# Mutating a minibinder against a HEAT repeat protein

The target is a HEAT repeat domain-containing protein from Bifidobacteriaceae.

Target sequence: MDTGVAADPVSLIRGTHTQGMKRFDDFIATLDGPQLLALFEHGDGVMTDLAASARLRPEQIGMLVRLMEESNPSWSPDVAYQLIASQECTPGQLERLIGWCDDPGTWLIACEKHPGGEHALVRTADPYIALRYAHRIDPDVMAGFARDIDPTARDARYEAGRLRRRHDFTREADGILKAKGL

Starting binder sequence: MSFVEFLKEMFRLLLKNPTQTKEQVKILYKLIKEESGEGMTEEELDDIVKEAGDGVMTKEEVYKIAAKLN

Here is the predicted structure of the unmutated complex.
């Protein structure tokens, strides 16, 4: 949570230099793999964050995710945030990127911005976290949560209540809980 | 640091591995000039870039352009 997202220099720079940011994004988009790697290898945190928030081509996004998985550079959490916040990530990329993030704000962005983001969060994060931060949960995922509750567990009624309190709770999930005596 | 200083540092960083194309050099230089108000005219830059060989610019050609950024 305390990565400095609210006061980060990237938002300040982009907000202050809106006219120049289009040309900056054009330049970043021209970089090939070795050039992009060099920028991330030598840049400070502000440079890598600003580049990660640019309009990246799909292959550039893929290259960064692979680099992060292969070597886990120290900037991986910050870049993962920038990619989630700024890019059109595939569902598979999003699932991988969420793994570097432990920030509720980033999880909310993943759920709201990206098609399939709730599914990605549920598959990669603790279900408690997904239920707390996902704005919308697809009906089939909600039904899955209901099916996973062990009705003999001490906390089963508490967990069922957590599902029922959701604004997007479904009739299908309710039927599953009732069938379990919950 | 200011946005102009950041762009100049990015240019210098990429010069350490000068495989930039003419288009990359032109885009970044024009951006720096637009933000700083300093540097070569677009005509001067275009003339230098046109005299460079095909594709990747030589280290010397890129350095000549970089020297105009202060």

All structures and outcomes here are computed predictions, not laboratory measurements.

## Helices 1 and 2 against target Phe24 and Phe27

The first mutant combines F3A, L13H and L28I. In binder helix 1, Phe3 rests against target Ile13, His17 and Met21, and Leu13 against target His42 and Met47; in helix 2, Leu28 meets target Phe27. With these mutations, the modelled complex seems far more loosely bound. No reliable pose emerges. Lost hydrophobic surface is a plausible cause, though no single mutation can be blamed.

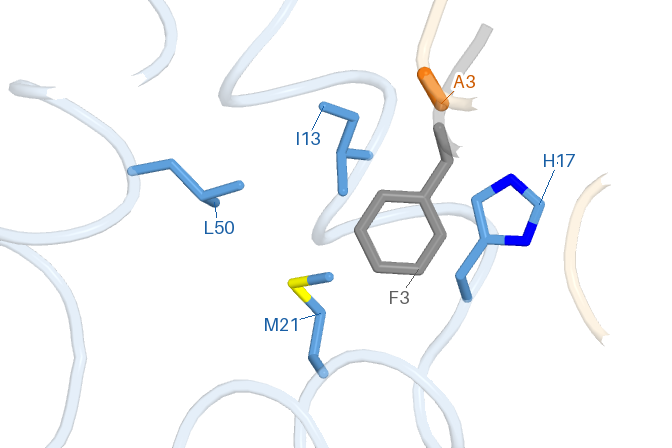
F3A beside target Ile13, His17 and Met21, with the old side chain gray, the new one orange and target residues blue. These views use one predicted model apiece and draw its polar contacts as dashes; only those that persist from model to model count as bonds in the text.

Next, I27E puts a charge in helix 2, where binder Ile27 touches target Phe27. I'd call it neutral for predicted binding, so the starting design stays. The glutamate forms a salt bridge with target Arg23, perhaps making up for the hydrophobic contact it surrenders.

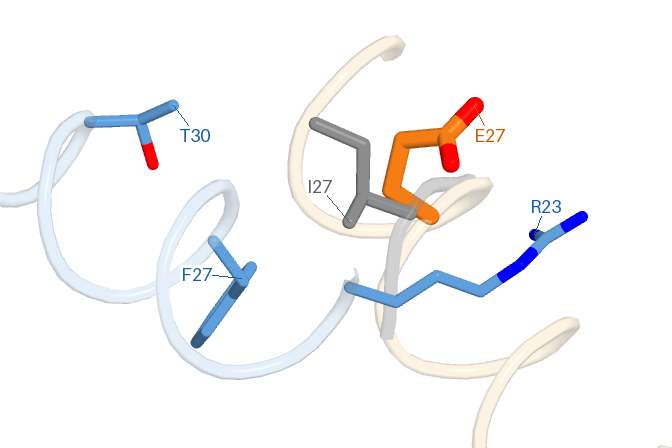
I27E beside target Arg23, Phe27 and Thr30.

F6M, Q24M and L28W come together. Binder Phe6 lies against target Phe24, Met47 and Leu50. Binder Gln24 hydrogen-bonds to target Thr30 and Gln35 and, like binder Leu28, touches target Phe27. Put simply, this binder is predicted to stick far less tightly. Its placement is uncertain, but methionine cannot reproduce glutamine's hydrogen bonds, and tryptophan may crowd the interface.

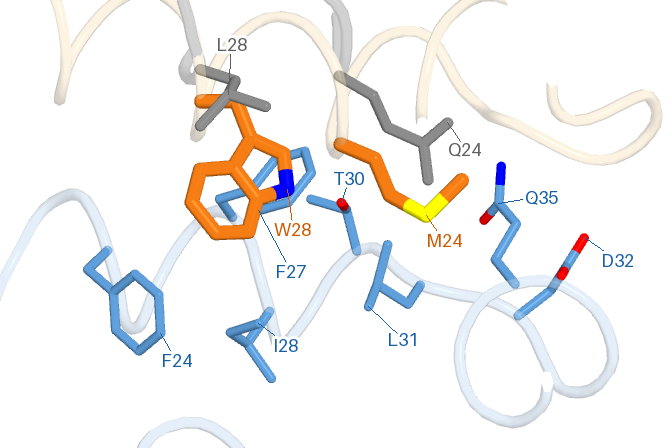
Q24M and L28W, laid onto the earlier design's pose, near target Phe27, Thr30 and Gln35.

L7F, L28N and K30R change binder Leu7, which contacts target Phe24; binder Leu28, against target Phe27; and binder Lys30, which grazes target Arg23. The calculations indicate that the trio disfavors complex formation. There is no dependable pose to inspect, although extra bulk or a polar amide beside the target's rings could be responsible.

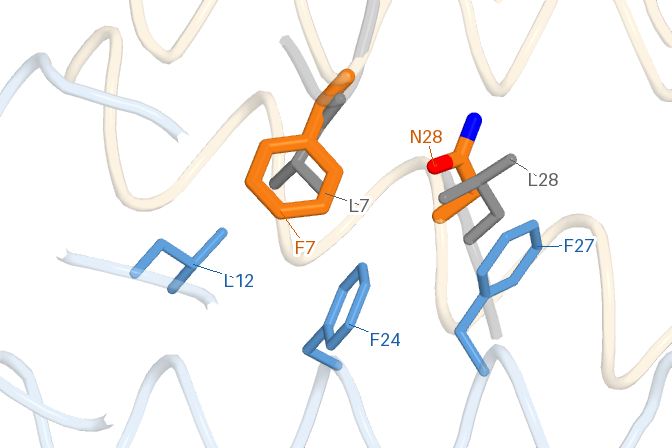
L7F and L28N near target Leu12, Phe24 and Phe27.

## Helix 2 along target His17 to Phe27

E35L replaces binder Glu35, which hydrogen-bonds to target His17. Carrying it, the binder is expected to attach more firmly, and this becomes the best design so far. The leucine only brushes target His17 and Gly20, which explains little. The gain may come from a shifted fit: binder Thr19 now hydrogen-bonds to target Asp32 and Gln35, and binder Phe3 trades target His17 for Phe24.

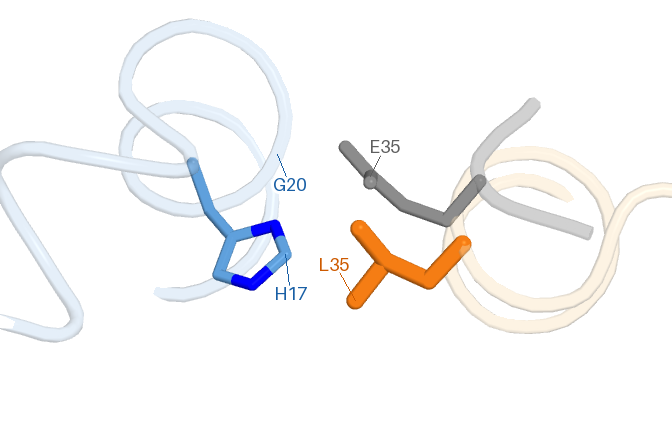
E35L beside target His17 and Gly20.

On that background come L13F, L31I and the reversal L35E. Binder Leu13 touches target His42, binder Leu31 meets target Gly20, Arg23 and Phe24, and binder Leu35 has only its glancing contacts. With this set, the predicted complex seems much more loosely bound. No trustworthy pose results. Undoing the previous gain may contribute, but the effects cannot be separated.

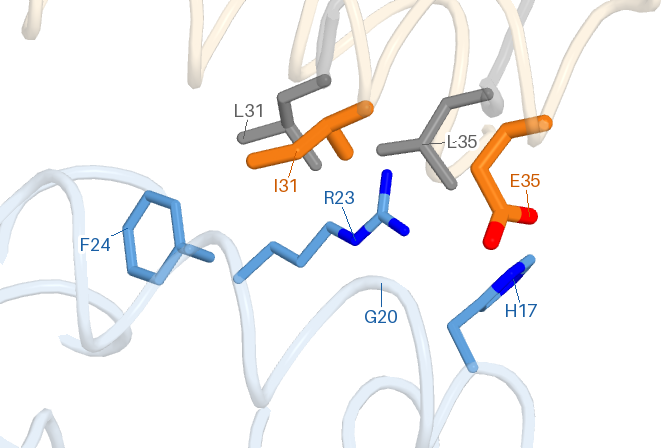
L31I and L35E near target His17, Gly20, Arg23 and Phe24.

I27E returns, now alongside binder Leu35, again replacing the isoleucine against target Phe27. I'd call it a heavy loser for predicted binding. The binder finds no convincing placement; perhaps the shifted fit no longer allows a compensating salt bridge. Notice that a mutation tolerated in one background can be costly in a nearly identical one.

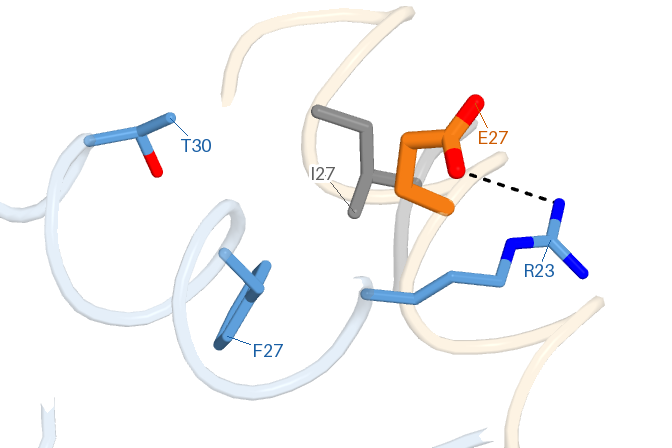
I27E with target Arg23, Phe27 and Thr30.

## Helix 1 and the loop along target Leu31 to Met47

The next mutant carries E9K, L13F and Q20F. At this stage binder Glu9 has no consistent partner, binder Leu13 touches target His42, and Gln20, in the binder's loop, skims target Gln35. Put simply, the binder is predicted to stick more tightly, and all three mutations join E35L in the best design so far.

Binder Lys9 forms a salt bridge with target Asp44 and leans on target Met47. Binder Phe13 spreads across target Leu39, His42, Gly43 and Met47, while binder Phe20 reaches target Leu31 and Gln35. Complementary charge and broader hydrophobic coverage may both help, though this mutant cannot divide the credit.

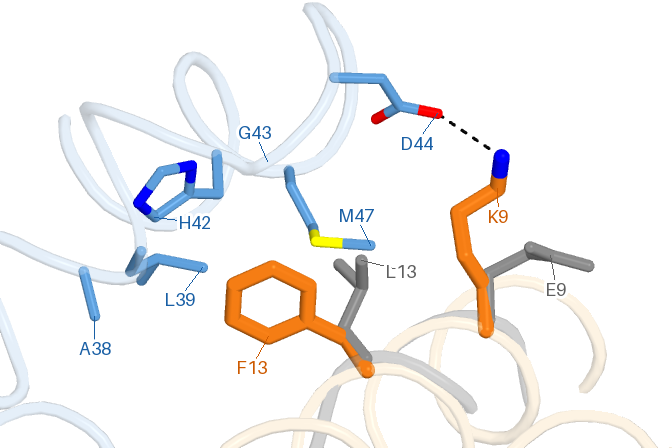
L13F and E9K, with the old binder laid onto the new pose, near target Leu39, His42, Asp44 and Met47.

F3A, F13V and T19S all shrink side chains. Binder Phe3 covers target Ile13, His17, Gly20, Met21 and Phe24; binder Phe13 covers the patch just described; and binder Thr19 hydrogen-bonds through its backbone to target Gln35. The calculations indicate that these mutations disfavor the complex. Serine keeps the backbone bond, but alanine scarcely reaches the target, and valine retains only target Leu39 and His42. Losing the rings is the likeliest explanation.

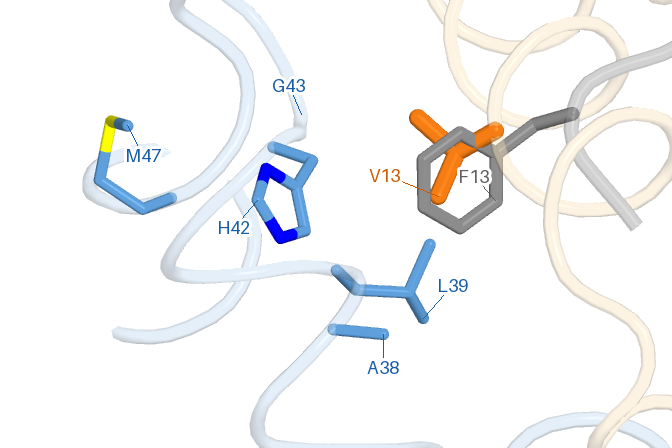
F13V beside target Leu39, His42, Gly43 and Met47.

K9W, T19S and L35S alter binder Lys9, paired with target Asp44; binder Thr19, bonded to target Gln35; and binder Leu35, now against target Gly20. Carrying them, the binder is expected to attach less firmly. Tryptophan contacts target His42, Gly43 and Met47 but cannot form the salt bridge, and binder Ser35 hardly meets target Gly20. Either loss could matter, whereas the loop's backbone bond survives.

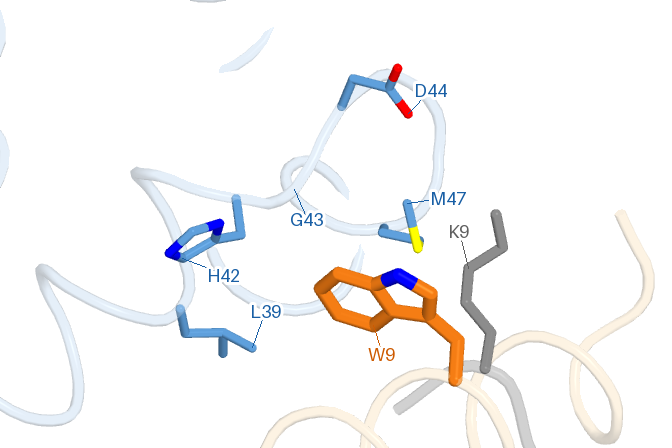
K9W near target His42, Gly43, Asp44 and Met47.

T19V alone swaps a hydroxyl for a methyl on the binder residue whose backbone bonds to target Gln35. With T19V, the modelled complex seems about as tightly bound, and the mutation is not kept. Valine preserves the bond, which needs no particular side chain, and adds packing against target Pro34 and Gln35 that apparently counts for little by itself.

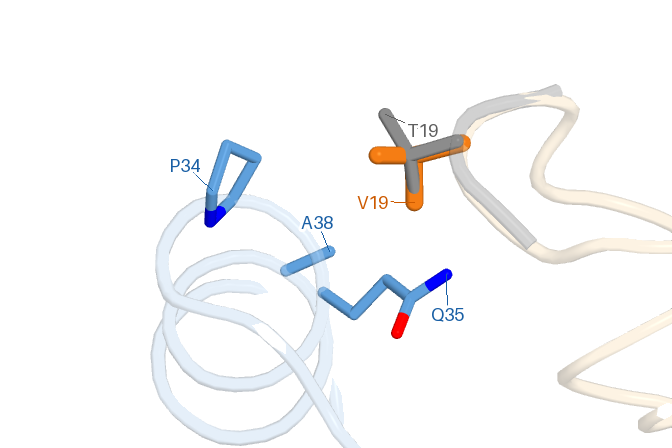
T19V beside target Pro34, Gln35 and Ala38.

## Around target Arg23 and Phe24

T19V now appears with L31I and L35E. Beforehand, binder Thr19 has its backbone bond to target Gln35, binder Leu31 touches target Arg23, and binder Leu35 touches target Gly20. I'd call the combination a winner for predicted binding, and it becomes the best design so far.

Valine again meets target Pro34 and Gln35, isoleucine contacts target Gly20 as well as Arg23, and glutamate hydrogen-bonds to target Thr18. Since T19V alone is neutral, the helix 2 pair probably contributes, possibly together with it. That same pair belongs to a much poorer mutant earlier, so its value seems to depend on the surrounding sequence.

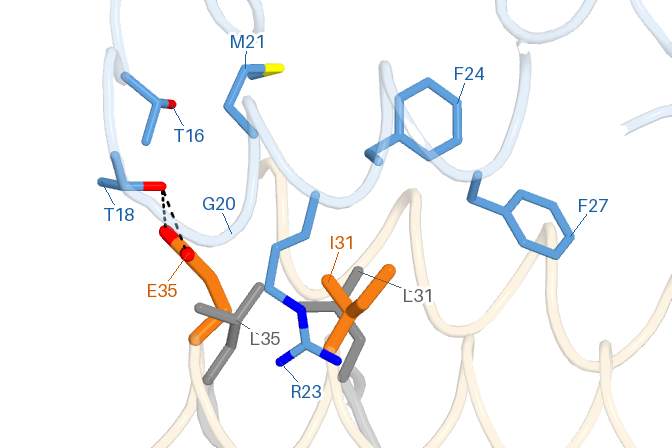
L31I and L35E near target Thr18, Gly20 and Arg23.

M10L replaces binder Met10, which sits among target Phe24, Leu39 and Met47. Put simply, the binder is predicted to stick much as before, and methionine stays. Leucine keeps only the contact with target Phe24, which suggests that a similarly sized hydrophobic residue suffices here.

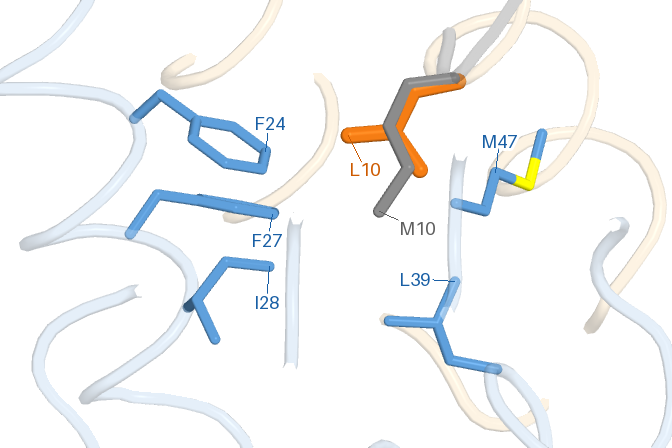
M10L among target Phe24, Leu39 and Met47.

E34R reverses the charge of binder Glu34, the salt-bridge partner of target Arg23. The calculations indicate that it is roughly neutral toward complex formation, and it is not carried forward. The new arginine lies against target Arg23 despite their like charges, while binder Glu35 takes over the salt bridge, which may cushion the change.

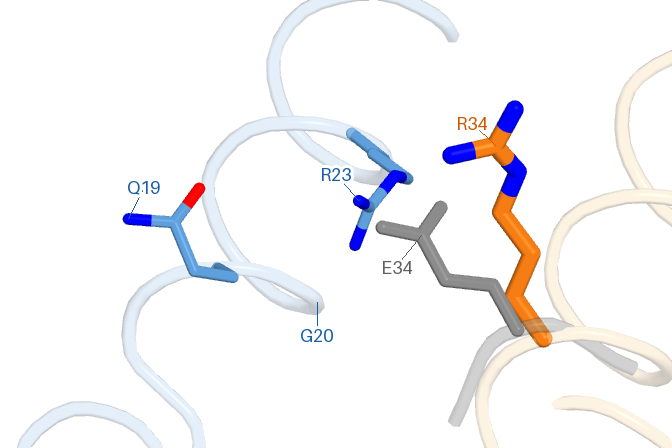
E34R beside target Gln19, Gly20 and Arg23.

M10E, I31Q and E35D change binder Met10, among target Phe24, Leu39 and Met47; binder Ile31, against target Gly20 and Arg23; and binder Glu35, bonded to target Thr18. Carrying these, the binder is expected to attach far less firmly. Glutamine finds hydrogen bonds to the target backbone, but binder Glu10 only grazes target Leu39, and the shorter aspartate loses target Thr18. A charge facing a hydrophobic patch is a likely cost, though it is not tested alone.

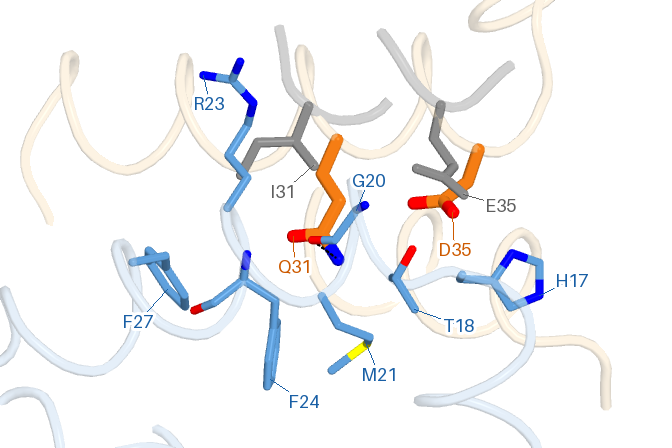
I31Q and E35D near target Thr18, Gly20, Arg23 and Phe24.

## The patches at target Met21 and Leu31

F3L, M10V and I31Y follow. Binder Phe3 covers target Ile13, Gly20, Met21 and Phe24, while binder Met10 and Ile31 start with the partners just named. With these mutations, the computed complex seems more loosely bound. Leucine reaches only target His17 and Gly20, valine only target Met47, and tyrosine only target Arg23. Thinner packing, particularly around target Phe24, may explain the decline.

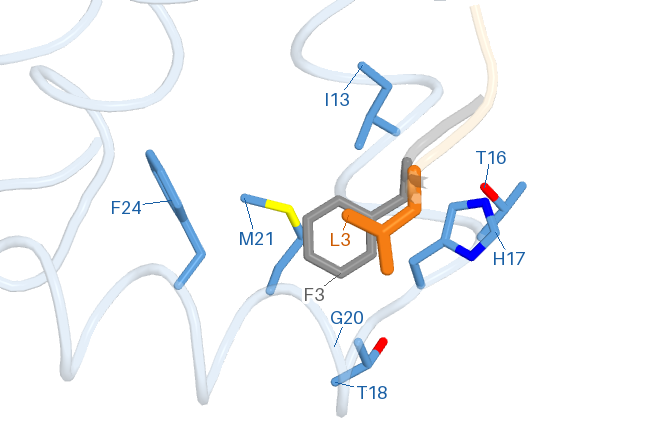
F3L near target Ile13, His17, Gly20, Met21 and Phe24.

F20Q restores the original glutamine where binder Phe20 rests on target Leu31 and Gln35. I'd call it a loser for predicted binding, by a wide margin. Glutamine merely brushes target Gln35, and neighboring binder Val19 loses target Pro34. Because this mutation comes alone, it is good evidence that the ring matters, probably by anchoring the loop.

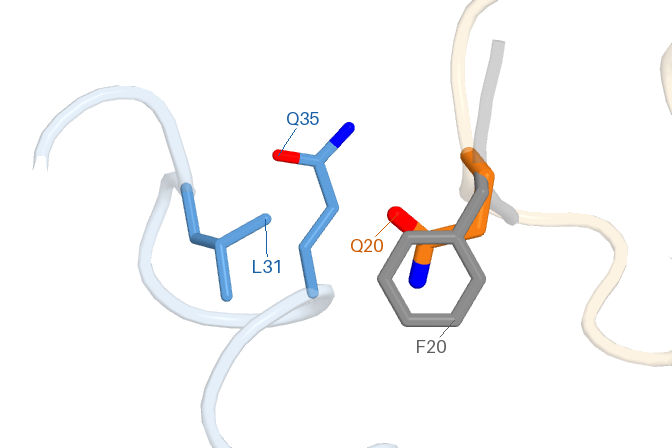
F20Q beside target Leu31 and Gln35.

F3N puts a small amide where binder Phe3 meets target Ile13, Gly20, Met21 and Phe24. Put simply, F3N is predicted to make the binder stick less tightly. Asparagine hydrogen-bonds to target Thr18 and still touches target Met21, but the new bond apparently cannot repay the lost hydrophobic coverage.

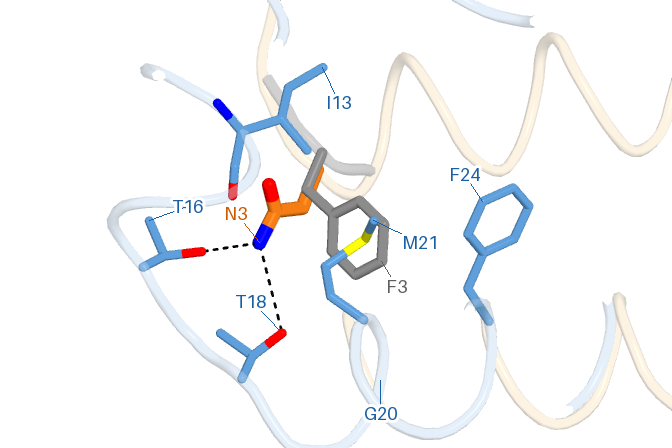
F3N near target Ile13, Thr18, Met21 and Phe24.

## The whole interface

The best design overall carries E9K, L13F, T19V, Q20F and L31I, with binder position 35 back at glutamate. It is predicted to bind far better than the starting design, and its interface is modelled with confidence.

Final binder sequence: MSFVEFLKKMFRFLLKNPVFTKEQVKILYKIIKEESGEGMTEEELDDIVKEAGDGVMTKEEVYKIAAKLN

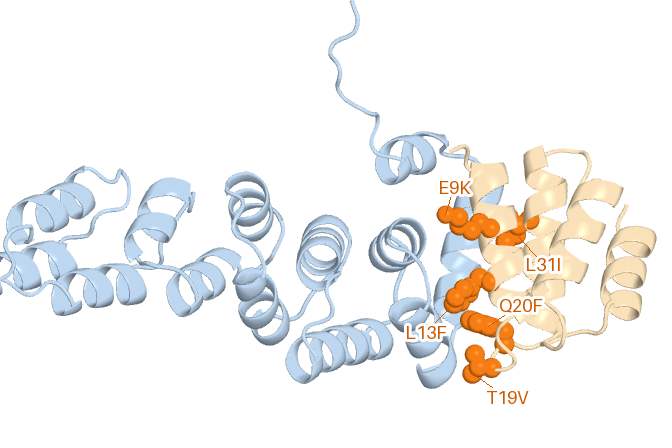
The final complex, with the target pale blue, the binder pale orange and side chains that differ from the start as orange spheres.

The predictions favor large hydrophobic side chains along binder helix 1 and the loop. Single mutations make the clearest case for binder Phe20, against target Leu31 and Gln35, and binder Phe3, against target Ile13, Met21 and Phe24. Binder Phe6 and Phe13 also pack broadly around target Met47, though they are changed only in combinations. Binder position 10 accepts methionine or leucine.

Around this core, the favored design pairs binder Lys9 with target Asp44, and bonds binder Gln24 and the backbone of Val19 to target Gln35. Helix 2 offers isoleucines at positions 27 and 31, and glutamates at 34 and 35 for target Arg23 and Thr18, although binder Glu34 appears replaceable.

The predictions argue against small or polar replacements for the binder's aromatic residues, against glutamate at binder position 27 and, less certainly, against a charge at position 10. They also favor rechecking each mutation whenever the background changes, since its effect may not carry over.